# Side-chain replacements in a minibinder against a diguanylate cyclase domain-containing protein

The target was a diguanylate cyclase domain-containing protein from *Carnobacterium maltaromaticum*.

Target sequence: IIRGVRRCPSLVINSGNSGYKEDAQVFMSTSRRFNLPVTMVVIQVKHWNELQRMLSEDQISAVIGRVTSTMKQAIRDNDILYVLERENLTWGLLLFTDQAGARVVTERIKEFFEESISDFSAKNQVQIEIKSGAAEYVQETIKSPYDFVEAAIKELEYDV

Starting binder sequence: MDFEEEFKDFSPEEVAEILSGMSEEVQEFMKSGVIKSPEDLESLLRRLVRIYAKTFKILKERNQ

All structures and binding changes described here were predicted by computation, and none was observed experimentally.

## 1. p.Glu24Lys, p.Glu25Leu and p.Thr55Ile

The binder replacements p.Glu24Lys and p.Glu25Leu in helix 2, with p.Thr55Ile in helix 3, were predicted to be severely damaging relative to the starting design, the initial baseline. Both glutamates had formed salt bridges with target Arg33, Glu25 had hydrogen-bonded to target Ser29, and Thr55 had rested against target Phe34. The variant could not be placed reliably, so its contacts were unknown.

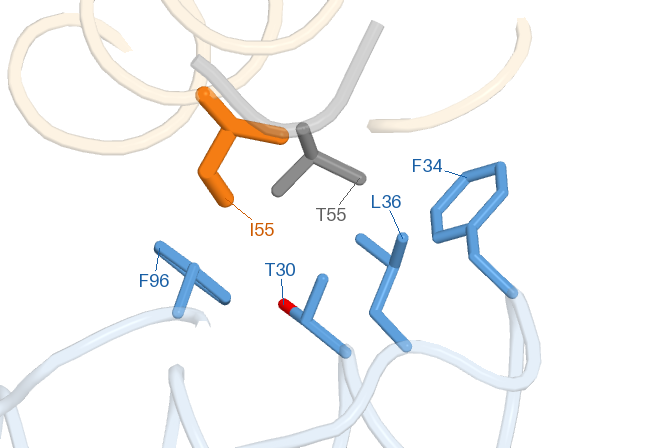
Binder replacement p.Thr55Ile, with the old side chain in gray, the new one in orange, and target Thr30, Phe34, Leu36 and Phe96 in blue. These views use one predicted model apiece and draw its polar contacts as dashes; the discussion ignores those that don't recur across predictions.

## 2. p.Glu25Thr, p.Phe29His and p.Leu48Arg

With p.Glu25Thr, p.Phe29His and p.Leu48Arg, computed binding went down sharply. In the baseline, binder Phe29 (helix 2) and Leu48 (helix 3) both covered target Val26. No dependable complex emerged, perhaps because histidine and a charged arginine suited that nonpolar surface poorly, although binder Glu25 was also missing.

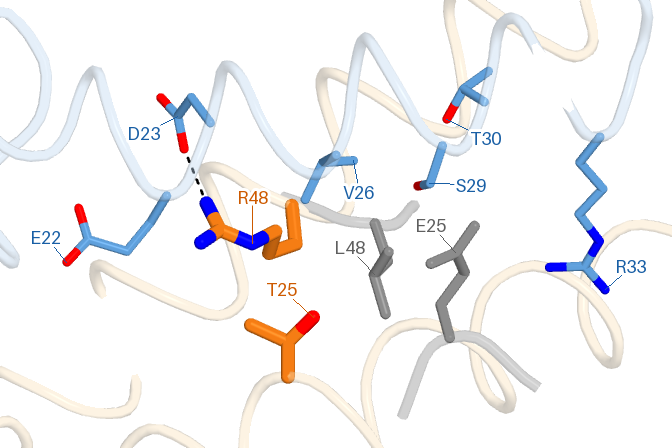
Replacements p.Leu48Arg and p.Glu25Thr with target Asp23, Val26, Ser29 and Arg33.

## 3. p.Arg50Gln, p.Leu59Asn and p.Arg62Phe

The helix 3 combination p.Arg50Gln, p.Leu59Asn and p.Arg62Phe was strongly disfavored by the calculation. Binder Arg50 had lain against target Asn78 and Ile80, and binder Leu59 against target Phe34 and Leu36, whereas Arg62 only grazed the target. The new arrangement was uncertain, but a polar amide plausibly matched the leucine's hydrophobic partners badly.

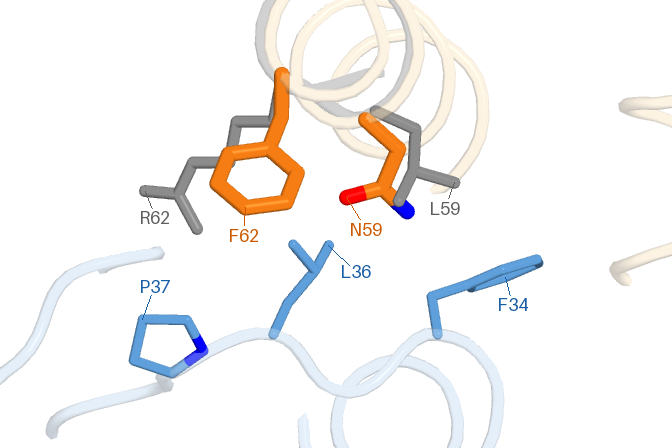
Replacements p.Arg62Phe and p.Leu59Asn, superimposed on the baseline pose, with target Phe34, Leu36 and Pro37.

## 4. p.Glu25Ala, p.Arg47Gln and p.Lys54Tyr

Together, p.Glu25Ala, p.Arg47Gln and p.Lys54Tyr had a large negative predicted effect. Binder Glu25 and the helix 3 residues Arg47 and Lys54 had formed salt bridges with target Arg33, Asp23 and Asp79, respectively. Removing these charges at once may explain why no credible binding mode was found.

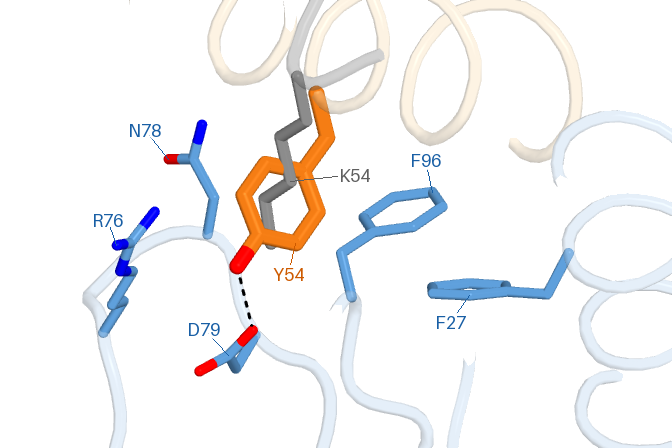
Replacement p.Lys54Tyr with target Asn78, Asp79 and Phe96.

## 5. p.Glu25Tyr, p.Ile51Thr and p.Tyr52Phe

Introducing p.Glu25Tyr, p.Ile51Thr and p.Tyr52Phe was expected to hurt greatly. From helix 3, binder Ile51 had contacted target Asp23, Val26, Phe27 and Phe96, and binder Tyr52 had hydrogen-bonded to target Arg33. Threonine offers less nonpolar surface and phenylalanine lacks the hydroxyl, but the modelled complex was unreliable and no single cause could be assigned.

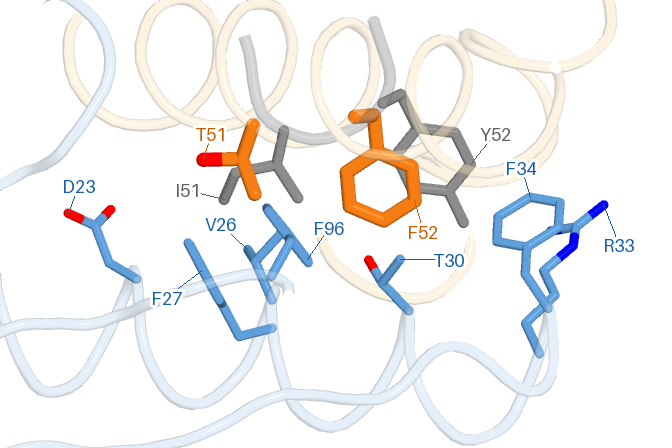
Replacements p.Ile51Thr and p.Tyr52Phe with target Val26, Phe27, Arg33, Phe34 and Phe96.

## 6. p.Glu24Ile, p.Glu25Asp and p.Arg47His

After p.Glu24Ile, p.Glu25Asp and p.Arg47His, computed binding went down. Binder Asp25 kept the hydrogen bond to target Ser29, but neither it nor Ile24 formed a salt bridge with target Arg33, and binder His47 scarcely reached target Asp23. Binder Lys54 also lost its pairing with target Asp79, suggesting poorer charge complementarity overall.

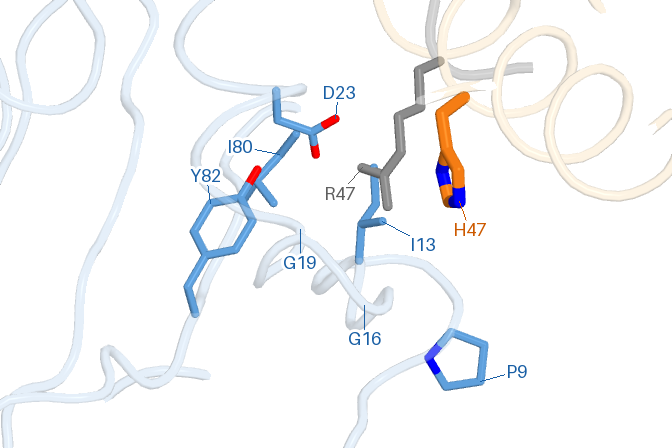
Replacement p.Arg47His with target Gly19, Asp23 and Ile80.

## 7. p.Glu24Leu, p.Val34Asn and p.Thr55Leu

The set p.Glu24Leu, p.Val34Asn and p.Thr55Leu was predicted to be tolerated, with no clear gain, and was not retained. Binder Leu24 leaned on target Arg33 in place of the salt bridge, and binder Asn34, in a loop, brushed target Gln25. Binder Leu55 reached beyond target Phe34 to Thr30, Leu36 and Phe96, so broader packing brought no net benefit in this combination.

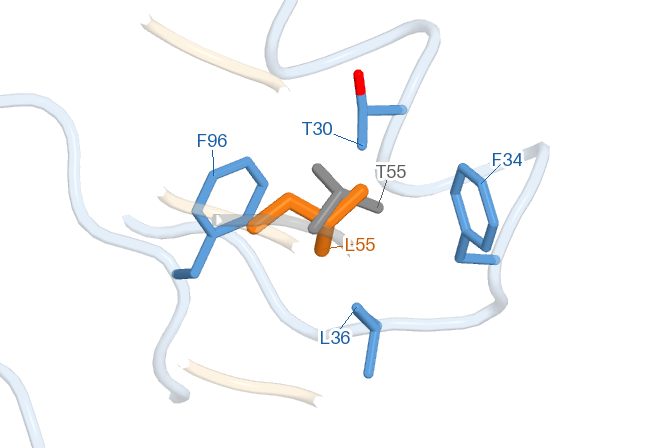
Replacement p.Thr55Leu with target Thr30, Phe34, Leu36 and Phe96.

## 8. p.Leu59Thr

Alone, p.Leu59Thr was predicted to be highly damaging. The leucine had covered target Phe34 and Leu36, and without it the binder had no trustworthy placement. Threonine was probably too short and polar for this patch, consistent with the asparagine in variant 3.

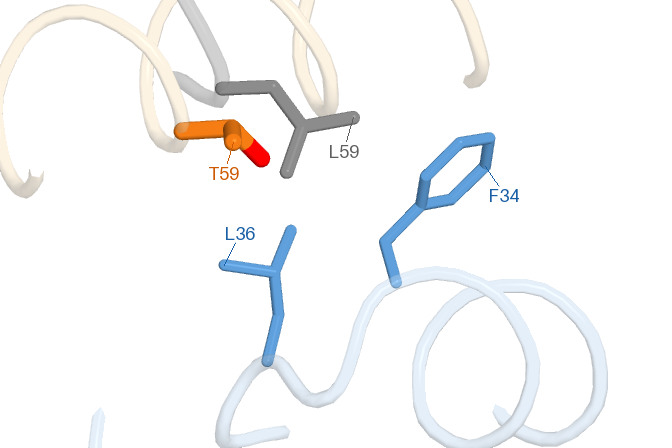
Replacement p.Leu59Thr with target Phe34 and Leu36.

## 9. p.Glu24Ala

Replacement p.Glu24Ala left computed binding essentially unchanged and was not carried forward. Alanine gave up the salt bridge and made only marginal contact with target Arg33. That bridge therefore appeared dispensable, possibly because binder Glu25 could engage the same arginine.

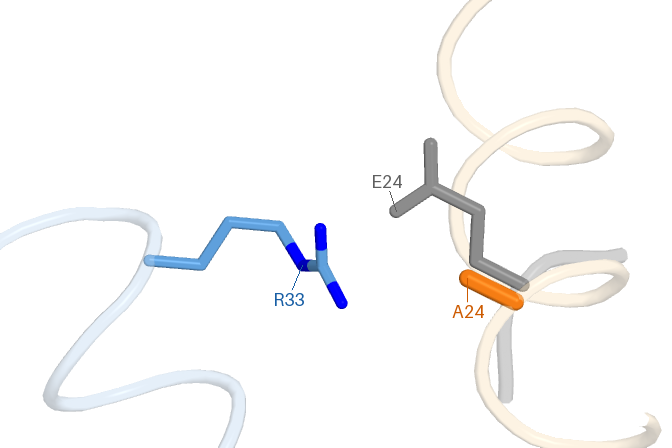
Replacement p.Glu24Ala with target Arg33.

## 10. p.Tyr52Asp

For p.Tyr52Asp, the predicted effect was strongly negative. The tyrosine had lain against target Thr30 and Phe34 while hydrogen-bonding to target Arg33, and the variant yielded no reliable complex. A short carboxylate apparently could not substitute for the ring, even near an arginine.

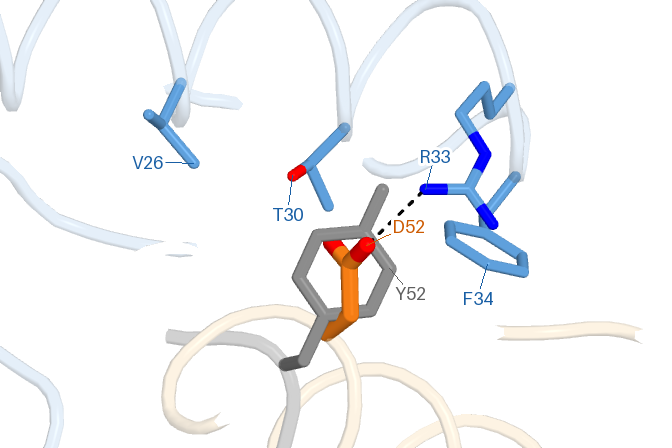
Replacement p.Tyr52Asp with target Val26, Thr30, Arg33 and Phe34.

## 11. p.Glu25Asp, p.Leu48Thr and p.Phe56Met

The set p.Glu25Asp, p.Leu48Thr and p.Phe56Met was predicted to be highly advantageous and became the baseline. Binder Asp25 lost the salt bridge to target Arg33, but kept the hydrogen bond to target Ser29 and gained contact with target Val26. In helix 3, binder Thr48 and Met56 preserved the contacts with target Val26 and Phe34, respectively.

Elsewhere, binder Val34 and Leu44 now met target Glu22, and binder Thr55 met target Thr30. Smaller or more flexible side chains may have let the helices settle closer, although no replacement could be credited individually.

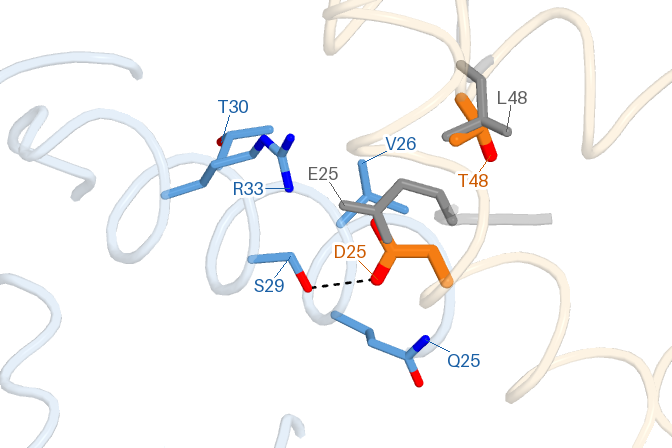
Replacements p.Glu25Asp and p.Leu48Thr with target Gln25, Val26, Ser29, Thr30 and Arg33.

## 12. p.Glu28Met, p.Arg47Lys and p.Lys54Ser

Adding p.Glu28Met, p.Arg47Lys and p.Lys54Ser sent computed binding far below the new baseline. The binder shifted, and its residue 28, in helix 2, exchanged target Gln25 for Arg32. Binder Lys47 preserved the salt bridge to target Asp23, but binder Ser54 lost both target Asp79 and Phe96, a plausible contributor to the decline.

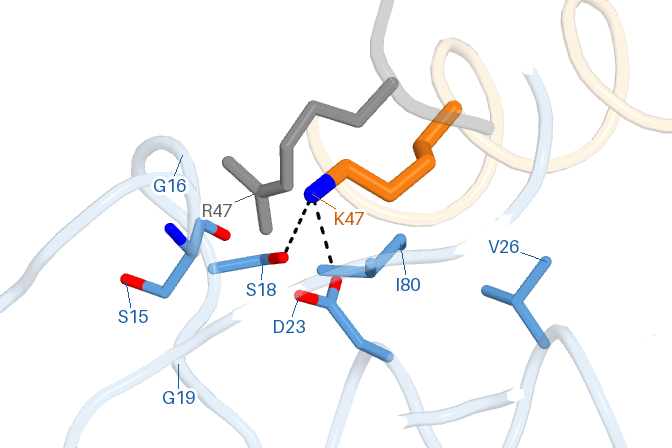
Replacement p.Arg47Lys with target Gly19, Asp23, Val26 and Ile80.

## 13. p.Thr55Ala

Alone, p.Thr55Ala was favored by the calculation and joined the baseline. Alanine still touched target Thr30, Phe34 and Phe96, though no longer Leu36. New hydrogen bonds linked binder Asp25 to target Gln25 and binder Arg62 to the backbone of target Asn35. Removing threonine's branched, polar side chain may have eased the seating of helix 3 on this largely hydrophobic surface.

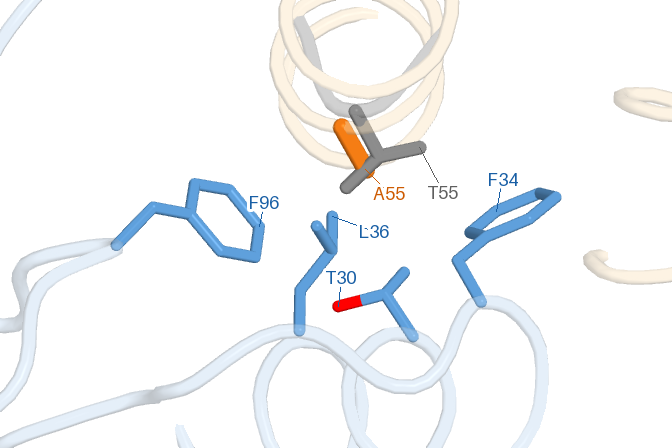
Replacement p.Thr55Ala with target Thr30, Phe34, Leu36 and Phe96.

## 14. p.Gly21Tyr, p.Phe29Trp and p.Arg62Lys

Combining p.Gly21Tyr, p.Phe29Trp and p.Arg62Lys was expected to hurt badly. Binder Tyr21, in helix 2, gained contact with target Arg33 and Phe34. However, binder Trp29 kept target Glu22 while losing Gln25 and Val26, and binder Lys62 lacked arginine's hydrogen bonds to the backbone of target Phe34 and Asn35. These losses presumably outweighed the added packing.

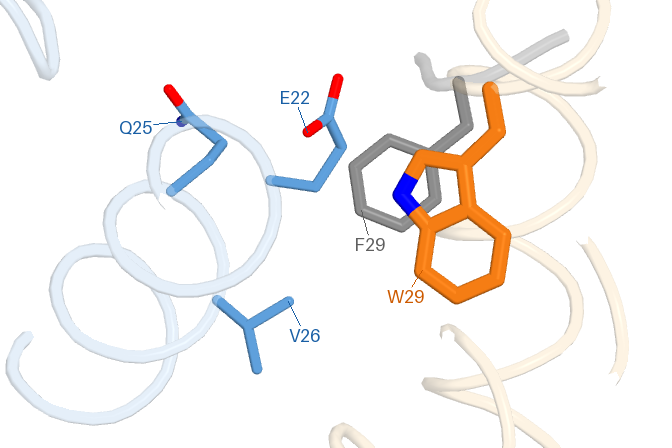
Replacement p.Phe29Trp with target Glu22, Gln25 and Val26.

## 15. p.Tyr52Met

The predicted effect of p.Tyr52Met was negative. Tyrosine had sat against target Val26, Thr30 and Phe34, whereas methionine merely skimmed target Val26, Ser29 and Thr30. Taken with the earlier aspartate, this suggested that the site preferred a broad ring, and that hydrophobicity alone was insufficient.

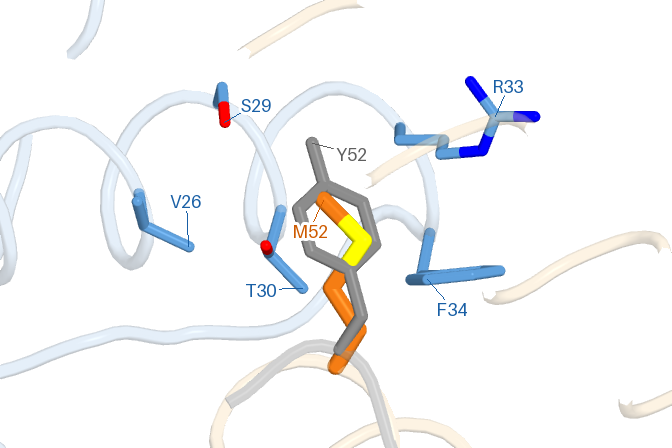
Replacement p.Tyr52Met with target Val26, Ser29, Thr30 and Phe34.

## 16. p.Phe29Trp, p.Leu44Met and p.Leu59Lys

The variant carrying p.Phe29Trp, p.Leu44Met and p.Leu59Lys was heavily disfavored by the calculation. The binder moved, and its Trp29 lost target Glu22, which its Met44, in helix 3, still contacted. Binder residue 59 exchanged target Phe34 for Leu36. A charge beside that hydrophobic patch was probably unfavorable, though its effect was not isolated.

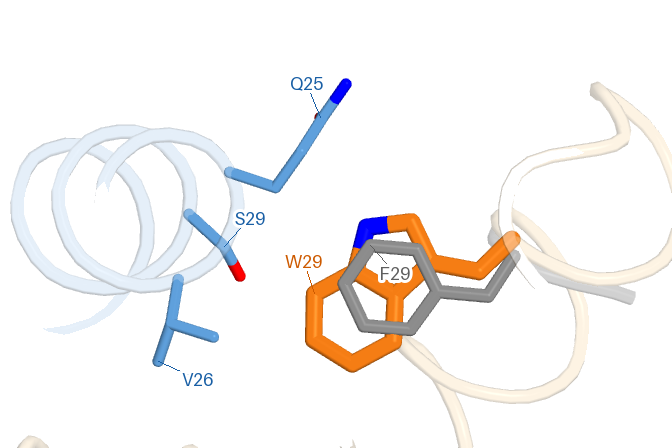
Replacement p.Phe29Trp, with the old binder superimposed on the new pose, beside target Gln25, Val26 and Ser29.

## 17. p.Phe29Trp, p.Leu44Met and p.Lys54Ile

With p.Phe29Trp, p.Leu44Met and p.Lys54Ile, computed binding fell steeply. Binder Met44 stayed on target Glu22, but binder Trp29 made only glancing contacts. Binder Ile54 lay against target Asn78, Ile80 and Phe96, yet lacked lysine's salt bridge to target Asp79 and hydrogen bond to the Asn78 backbone. Nonpolar contact seemed unable to compensate.

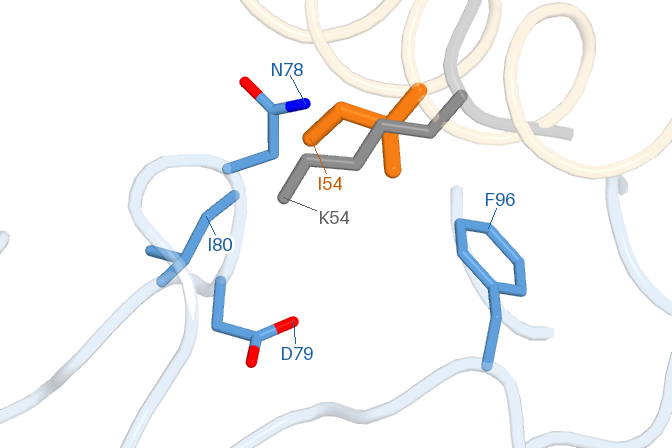
Replacement p.Lys54Ile with target Asn78, Asp79, Ile80 and Phe96.

## 18. p.Phe29Trp

By itself, p.Phe29Trp was predicted to be damaging. The larger ring only brushed target Glu22, Gln25 and Val26, where phenylalanine had packed, and the salt bridge from binder Glu17 to target Arg33 disappeared. Tryptophan probably fitted poorly, while the steeper declines of variants 14, 16 and 17 implied further costs from their other replacements.

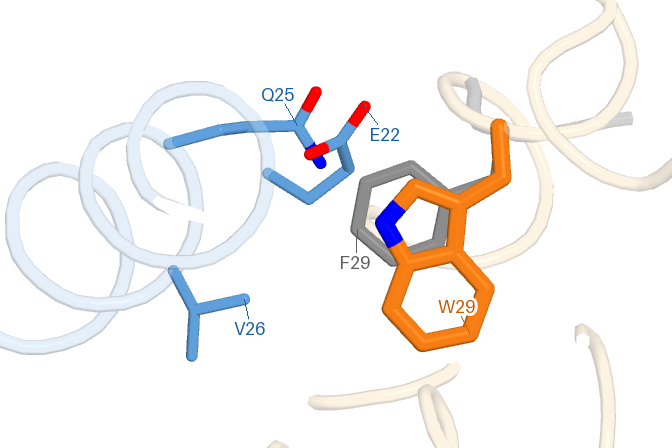
Replacement p.Phe29Trp with target Glu22, Gln25 and Val26.

## 19. p.Glu17Leu

In helix 2, p.Glu17Leu was expected neither to help nor to hurt, and the baseline was kept. The glutamate had paired with target Arg33 and touched target Phe34, whereas leucine made no persistent contact. Binder Ser20 also lost its hydrogen bond to target Arg33, again suggesting that individual links to this arginine mattered little.

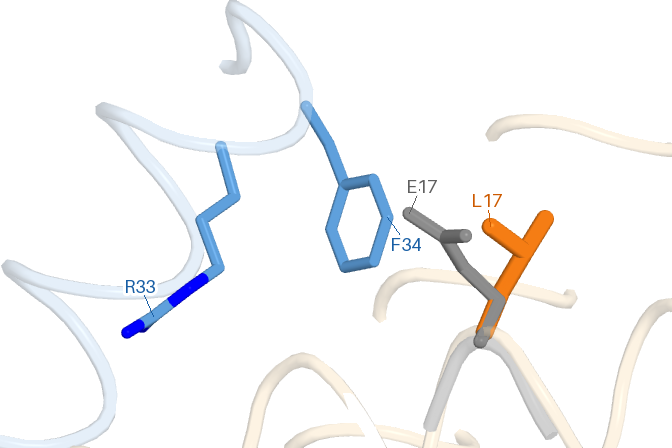
Replacement p.Glu17Leu with target Arg33 and Phe34.

## The resulting design and the target's preferences

The best design, variant 13, carried p.Glu25Asp, p.Leu48Thr, p.Thr55Ala and p.Phe56Met, and its predicted binding was far better than that of the starting design.

Final binder sequence: MDFEEEFKDFSPEEVAEILSGMSEDVQEFMKSGVIKSPEDLESLLRRTVRIYAKAMKILKERNQ

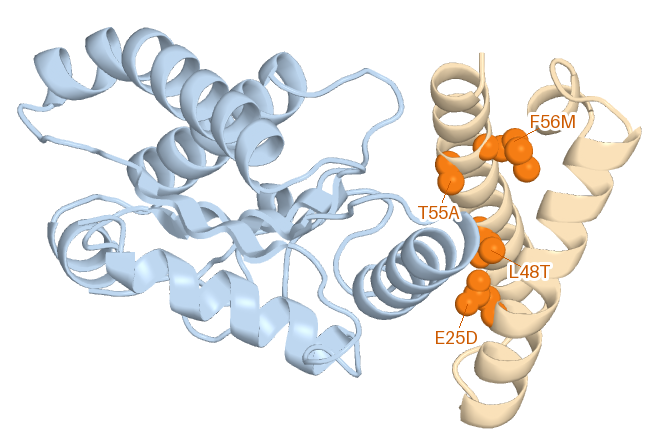
The final complex, with the target in pale blue, the binder in pale orange and the side chains that differ from the start as orange spheres.

The predictions favored a largely hydrophobic face on binder helix 3, with Ile51, Tyr52, Ala55, Met56, Ile58 and Leu59 covering target Val26, Phe27, Thr30, Phe34, Leu36 and Phe96. Single replacements supported tyrosine at binder position 52, leucine at 59, alanine over threonine at 55 and, in helix 2, phenylalanine over tryptophan at 29. Binder Asp25, Thr48 and Met56, each less bulky than its predecessor, were favored as a group.

Around this core, the favored designs paired binder Arg47 with target Asp23 and binder Lys54 with target Asp79, although the evidence for these positive charges came only from combined replacements. Salt bridges from binder Glu17 or Glu24 to target Arg33 appeared individually optional. The calculations argued most directly against a polar residue at binder position 59, loss of the ring at 52 and a larger ring at 29.